# Single edits to a nanobody against a bacterial hemerythrin-like protein

Target, a hemerythrin-like domain-containing protein: MRIPPSQVAIRIIQEEHDLLQAVIQGMLYVVRNIASGGPIPDLKVLRAMLFYIKEYPEKIHHPKEDRYLFARLRERTNQANATLAELESQHKRGNALVAALEHALARYELIGASAFQAFSDMVEGYAAFYKGHMRLEEDDILPMAVQMLTPDDWKIINDAFSTNADPLTGGEHRQELEKLFSLIVNIAPPPIGVGPSS

Starting nanobody (VHH): QVQLQESGGGLVQAGGSLRLSCAASGRNFLALRSGWYRQAPGKERELVATISLFGSTSYADSVRGRFTIARDNAKNTVYLQMNSLNPEDTAVYYCNAIVFPVDIAGLEDYWGQGTQVTVSS

Computed backbone of the complex, before any changes:
């Protein structure tokens, strides 16, 4: 199926956002189920979700946005500069929030129930933070990029986002992390996985 | 395997409305994002609207305010409500879904065969 080059890159970016949002919703599901008195799952599922977020969205996806999408848009217009600076700042904050979530999960694993609320609050805060981040990017920046970027810009961006693709999309690292992603899919509820609904 | 079947196309007078439906079938699939594209004769296929699994929507500027995309996860169906139609909306409309089949690793996109929408002046 043939679609315009700008729409190819935007589809990849949106797919990777959708995958990250699905994993975040899985974490929300787990902590909310625990908070409502449901059974506590093997916490490896939460560790796996945070590992995925650190290893692809934070380590690969966001730097591609900074280096390619945002950089090319700065070359074409000054109208987005404040929003781009905010998004880049949010990428740094998001990275720090994931590290803090890993620390809070470790405390919950070691201390038990008395540490749960702090971890749960951080999951809720991270979910709200990322939702705002995606809205700003997809509602404000992507439409402006479609309007302003040249075909050569989109070729550069397409190449960047087609390289080191997200493992959950079937990218080149999926086999190395297959056990981890199989765990996520089998434990998480629909729509992320096939685990039990509550 | 996921199959997408569009319905609801047809001929309509300018100013009128149509509602397109896209029913998805298949085993153990997750539609992370669904959407509608259109292709008029002699033109490239263009995005009309998308909706994520979580309800986030986007629209082409040419249809914003006139078209509404919605999804019913229980029925595995996506709808495009098209109001205030004009002759420039005449095209074949294609449903698209980005799917993560739990039986098969990786994301794949699926396309319907298309449904014709014709808006007469």
């Amino acid at each position: 199926m043939r679609i315009p080059p700008s729409q190819v890159a935007i589809r990849i970016i949106q797919e990777e956002h959708d995958l990250l949002q699905a994993v975040i919703q899985g974490m929300l599901y787990v902590v909310r189920n625990i908070a409502s008195g449901g059974p506590i799952p093997d916490l490896k599922v939460l560790r796996a979700m945070l590992f995925y977020i650190k290893e692809y969205p934070e380590k690969i996806h966001h730097p591609k946005e900074d280096r390619y999408l945002f950089a090319r848009l700065r070359e074409r217009t000054n109208q987005a500069n404040a929003t781009l600076a905010e998004l880049e700042s949010q990428h740094k904050r998001g990275n720090a929030l994931v590290a803090a979530l890993e620390h809070a999960l470790a405390r919950y694993e070691l201390i038990g129930a008395s540490a749960f609320q702090a971890f749960s609050d951080m999951v809720e805060g991270y979910a709200a933070f990322y939702k705002g981040h995606m809205r700003l990017e997809e509602d404000d920046i992507l439409p402006m990029a479609v309007q302003m970027l040249t075909p050569d810009d989109w070729k550069i961006i397409n190449d960047a986002f087609s390289t080191n693709a997200d493992p959950l999309t079937g990218g080149e690292h999926r086999q190395e992390l297959e056990k981890l992603f199989s765990l996520i899919v089998n434990i998480a509820p629909p729509p992320i996985g096939v685990g039990p609904s509550s | 395997q996921v199959q997408l079947q569009e319905s609801g196309g047809g001929l309509v007078q300018a100013g009128g409305s149509l509602r397109l439906s896209c029913a998805a079938s298949g085993r153990n699939f997750l539609a992370l994002r669904s959407g509608w594209y259109r292709q008029a004769p002699g033109k490239e296929r263009e995005l009309v609207a998308t909706i994520s699994l979580f309800g986030s929507t986007s629209y082409a500027d040419s249809v914003r305010g006139r078209f509404t995309i919605a999804r019913d996860n229980a029925k595995n169906t996506v709808y495009l409500q098209m109001n205030s139609l004009n002759p420039e909306d005449t095209a074949v409309y294609y449903c698209n879904a980005i799917v993560f089949p739990v039986d098969i690793a990786g994301l794949e996109d699926y396309w319907g065969q298309g449904t014709q929408v014709t808006v007469s002046s």

The site combined a largely polar helical face of the target, running from Q7 to Q25, with its N-terminus and a hydrophobic stretch near its C-terminus. The binder's CDR1, CDR2 and CDR3 loops covered the helices and the P191–V194 loop, while its framework met the N-terminal end. Residues are numbered sequentially along each chain, not by an antibody scheme.

All structures were modeled, and every binding outcome is a prediction drawn from them, not a measurement. Each mutant was compared with the working design, the best one up to that point.

## L53E

L53E yielded a looser predicted binder and was dropped. In CDR2, both leucine and glutamate lay against the target's P191. A proline ring offers a carboxylate no partner, so the edit probably placed a charge where a nonpolar surface fitted better.

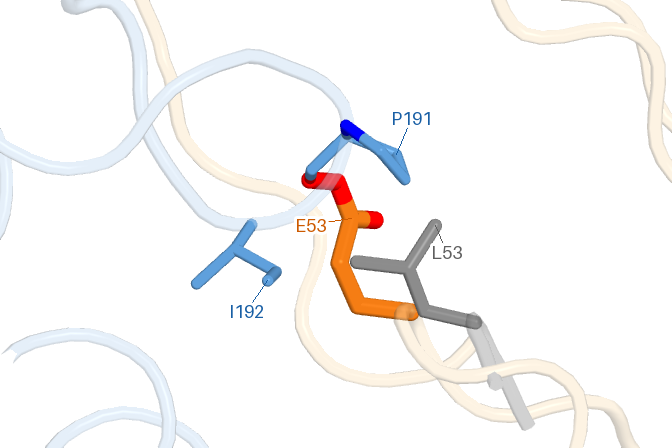
L53E beside target P191 and I192, with the old side chain in gray, the new one in orange and target residues in blue. In every panel, a dashed line is a polar contact in that particular model; some don't hold up in repeat predictions, and the text doesn't count them.

## I104R

Given I104R, the binder was predicted to bind better, and this mutant became the working design. The CDR3 isoleucine had no consistent target contact, and the arginine only grazed the target's E178. Attraction between opposite charges may have helped, but so slight a contact did not establish the cause.

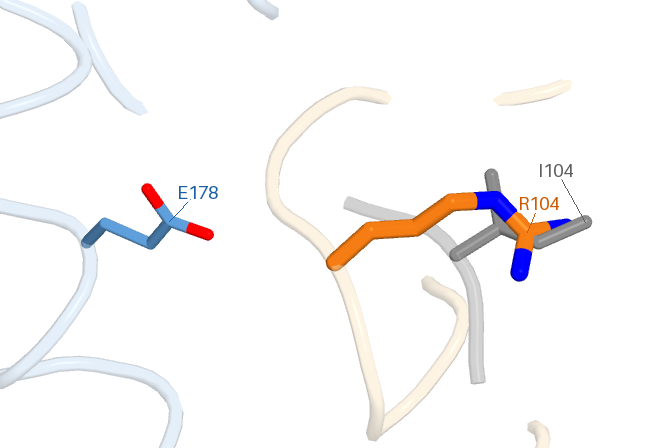
I104R with target E178.

## D103V

The modeled interface after D103V was about as stable as before, and the edit was not kept. This CDR3 aspartate had no lasting contact, and valine merely brushed the target's S182. The position seemed too peripheral for its charge to matter.

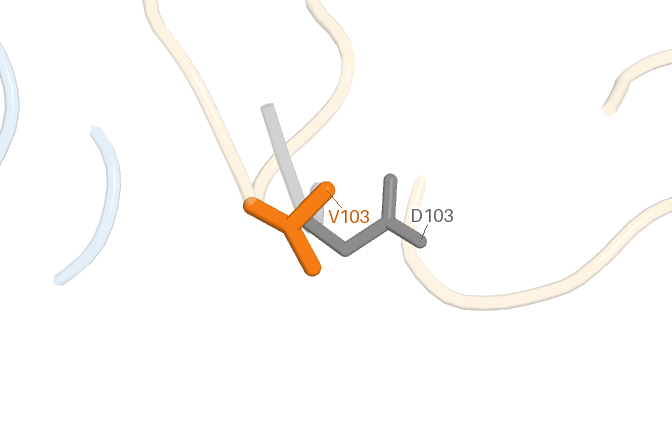
D103V, with no target residue close enough to be drawn.

## F100S

F100S was neutral for predicted binding, so phenylalanine stayed. The CDR3 ring had rested on the target's F181, whereas serine scarcely reached F181 and V185. The backbone of binder V102 gained a hydrogen bond to target N186, which may have offset the lost packing.

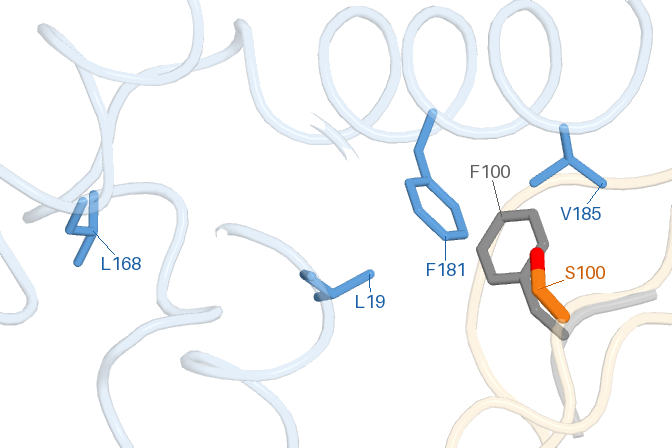
F100S among target L19, L168, F181 and V185.

## T50W

T50W yielded a far looser predicted binder and was discarded. The CDR2 threonine had lightly touched the target's Q14, and with tryptophan no reliable binding pose emerged. The large indole probably lacked room against the helix, although no dependable structure was available to confirm this.

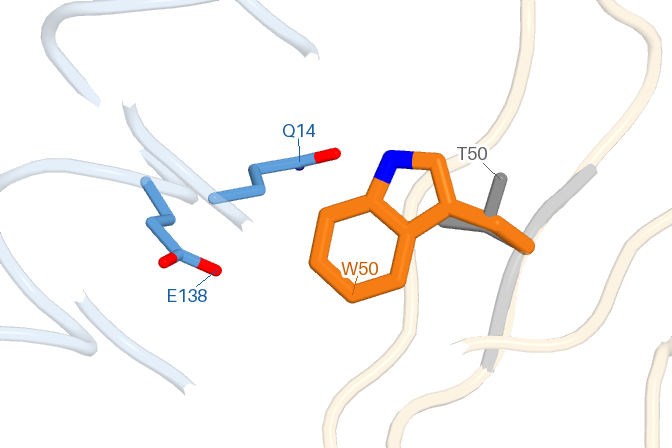
T50W laid onto the earlier design's pose, with target Q14 and E138.

## A105S

With A105S, the binder was expected to bind no differently, and alanine was retained. The CDR3 alanine had leaned on the target's R174, while serine lay against E178 and hydrogen-bonded to it. Such a bond may only repay the cost of taking both groups away from water.

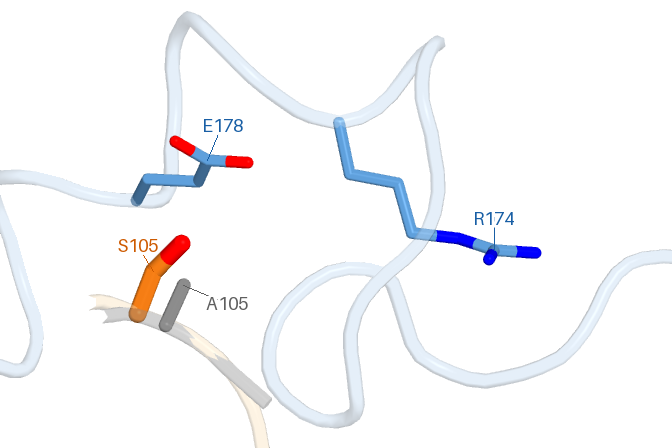
A105S with target R174 and E178.

## A105V

After A105V, the interface was plausibly as stable as before in the model, and the working design stood. Valine exchanged alanine's contact with target R174 for E178 and K179, and binder N73 left target P191. A modest increase in size appeared tolerable among these charged residues.

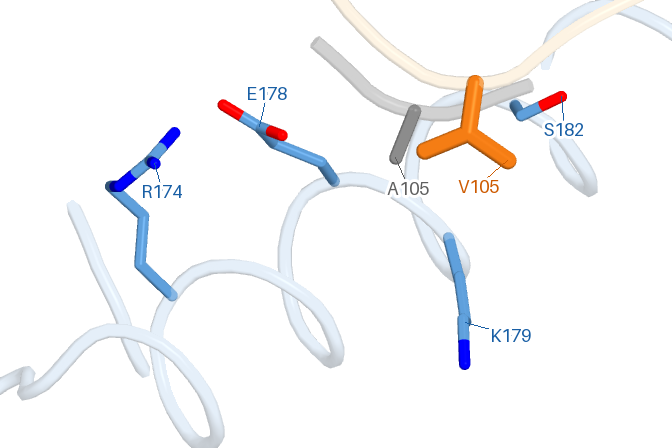
A105V with target R174, E178, K179 and S182.

## S58N

S58N was an upgrade to predicted binding and joined I104R in the working design. The CDR2 serine had only skimmed the target's Q14, whereas asparagine hydrogen-bonded to Q7. Its longer reach and its amide, able to donate and accept hydrogen bonds, likely suited this glutamine-rich face. Framework E44 also gained a hydrogen bond to the backbone of target R2.

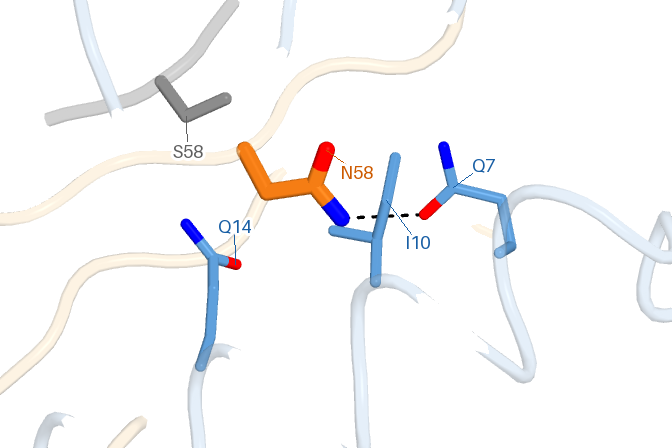
S58N with target Q7, I10 and Q14.

## A105L

A105L gave a weaker predicted binder and was set aside. Alanine, which now rested on the target's E178, gave way to a leucine touching H173, E178 and F181. The bond from binder E44 to target R2 disappeared. Despite its wider contact, leucine may have been too bulky for CDR3 to sit as before.

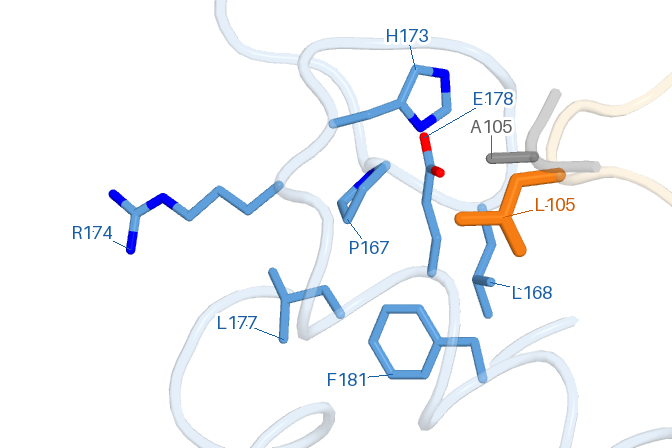
A105L with target residues including H173, R174, E178 and F181.

## S56N

Carrying S56N, the binder was predicted to bind much as before, so serine remained. This CDR2 position traded a hydrogen bond to the target's E138 for one to Q21, apparently an even exchange. In the framework, Y37 moved from target M1 to I3, and E44 lost both its packing and its bond with R2. Those N-terminal contacts therefore seemed dispensable.

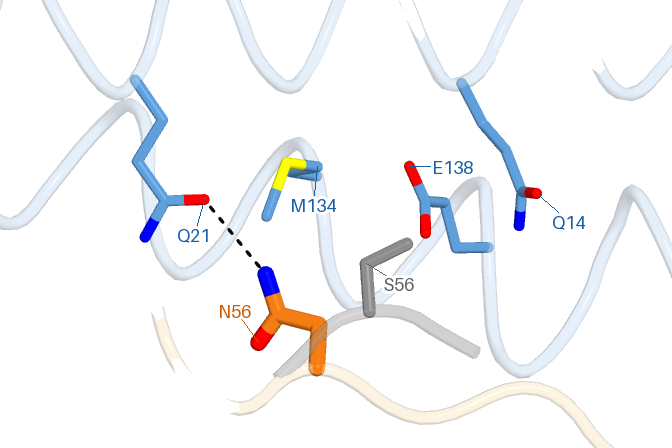
S56N with target Q14, Q21, M134 and E138.

## I98G

The modeled interface after I98G was far less stable, and the edit was rejected. The CDR3 isoleucine had packed against the target's E15, while glycine made no persistent contact. Binder E44 also lost target R2, and binder S56 lost its bond to E138. Removing a branched side chain at the base of CDR3 probably left a gap and made the loop more flexible.

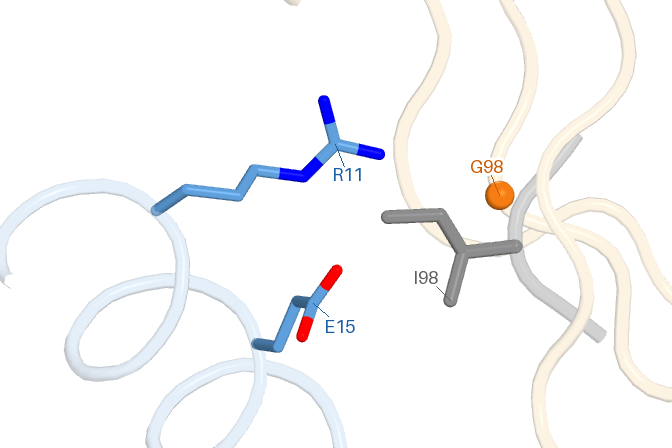
I98G with target R11 and E15.

## L32W

L32W was a downgrade to predicted binding and was not adopted. The CDR1 leucine had packed against the target's L19. Tryptophan met A22 and F181 instead, and binder N58 gained contact with target Q14. Both side chains are hydrophobic, so the compact leucine presumably matched the shape of this patch better.

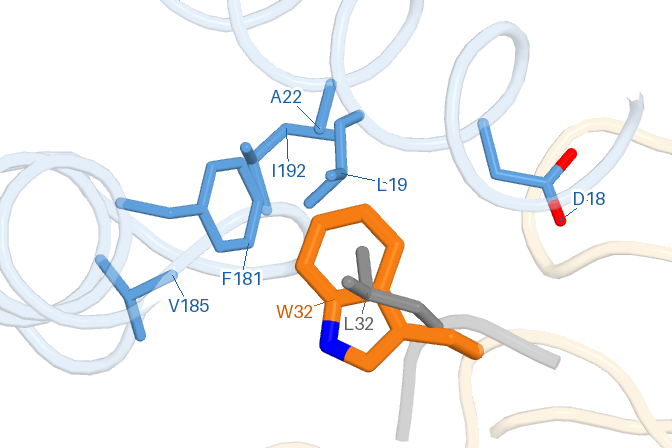
L32W with target residues including L19, A22 and F181.

## F54L

F54L yielded a much looser predicted binder, and phenylalanine was kept. The CDR2 ring had spanned target D18, Q21, A22, Q25 and I192, but leucine held only Q25 and I192. The pose shifted: binder L32 reached F181, while binder Y37, E44 and L53 lost contacts with M1, R2 and P191, respectively. The broad ring likely anchored the binder by bridging the target's helix and C-terminal loop.

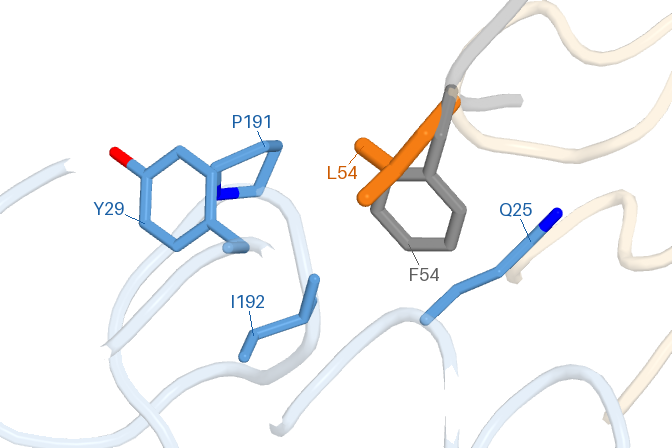
F54L with target Q25, Y29, P191 and I192, the old binder laid onto the new pose.

## Y59Q

Given Y59Q, the binder was expected to bind about equally well, and the edit was not carried forward. Neither residue at this CDR2 position engaged the target consistently, which probably explained the indifference. Binder N58 gained contact with target Q14, while binder Y37 left M1 and E44 lost its bond to R2.

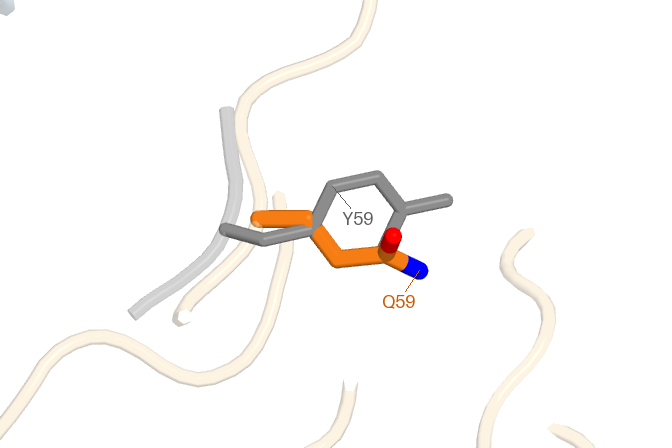
Y59Q, with no target residue near enough to be shown.

## S52H

The interface after S52H was predicted to be far less stable, and serine was retained. The CDR2 serine had just reached the target's D18, whereas histidine hydrogen-bonded to D18 and pressed against Q21. The pose moved, bringing binder F100 onto target L19 and taking binder R33 off Q14 and E44 off R2. The imidazole probably needed more room than was available, a cost its hydrogen bond did not repay.

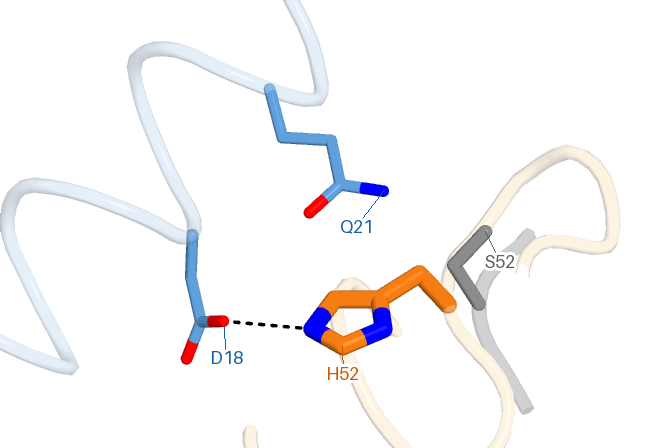
S52H with target D18 and Q21, the old binder laid onto the new pose.

## A105I

A105I was a step down in predicted binding and was dropped. Isoleucine added target K179 to alanine's contact with E178, and the bond from binder E44 to target R2 was lost. Valine had reached the same residues without penalty, so a size limit just above valine was plausible, although serine and valine were tested before S58N was added.

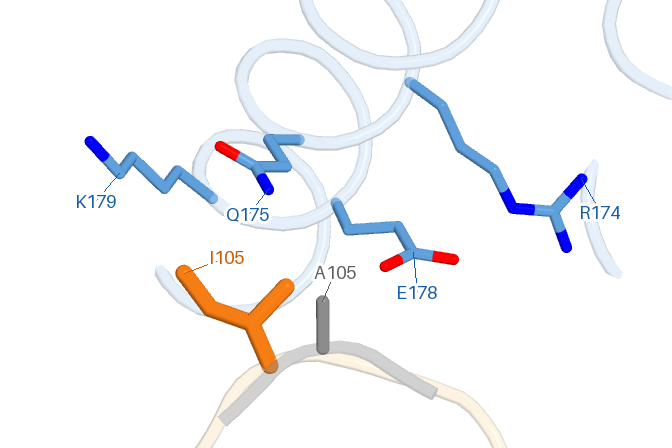
A105I with target R174, Q175, E178 and K179.

## L30Y

L30Y yielded a binder predicted to match the working design, which stayed unchanged. The CDR1 leucine had touched target V185 and I192, and tyrosine settled on P191, apparently swapping one nonpolar contact surface for another. Binder L32 gained contact with target D18, and binder I98 lost E15. That loss was tolerated here, suggesting that I98 mattered for more than this contact.

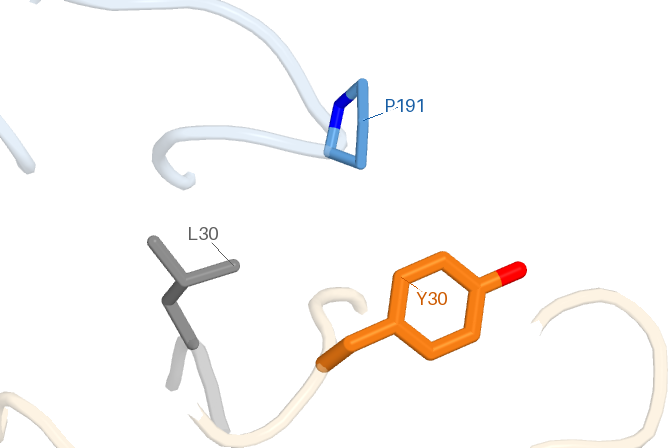
L30Y with target P191.

## The final design

The best design carried I104R+S58N and was predicted to bind far better than the starting nanobody. Confidence in its modeled interface was moderate.

Final sequence: QVQLQESGGGLVQAGGSLRLSCAASGRNFLALRSGWYRQAPGKERELVATISLFGSTNYADSVRGRFTIARDNAKNTVYLQMNSLNPEDTAVYYCNAIVFPVDRAGLEDYWGQGTQVTVSS

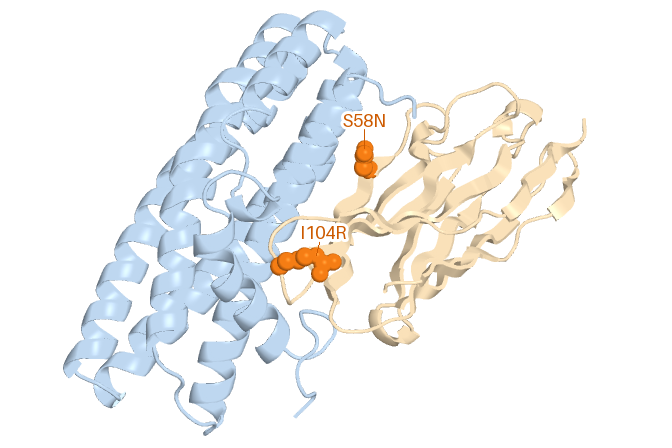
The whole final complex, with the target in pale blue, the binder in pale orange and the side chains that differ from the start as orange spheres.

## What the target wants from a binder

The predictions favored hydrophobic side chains of the right shape at the core: the binder's aromatic F54 between the target's D18–Q25 helix segment and I192, L53 on P191, L32 on L19, and I98 at the base of CDR3 beside E15. Around these, they favored an amide at binder position 58 to meet target Q7, and arginine at 104, near target E178, although that arginine held no firm contact in the final model. Salt bridges from binder R33 to target D18 and from binder D109 to target R11 were present at both start and finish, but were not tested by edits.

The models disfavored bulky residues at binder positions 50 and 52, leucine or isoleucine at 105, tryptophan at 32, a negative charge at 53, and smaller side chains at 54 or 98. Positions 30, 56, 59, 100 and 103 each tolerated the one replacement tried. An added contact or hydrogen bond did not by itself improve predicted binding, and the design fared best when the core was left intact and polar side chains were adjusted around it.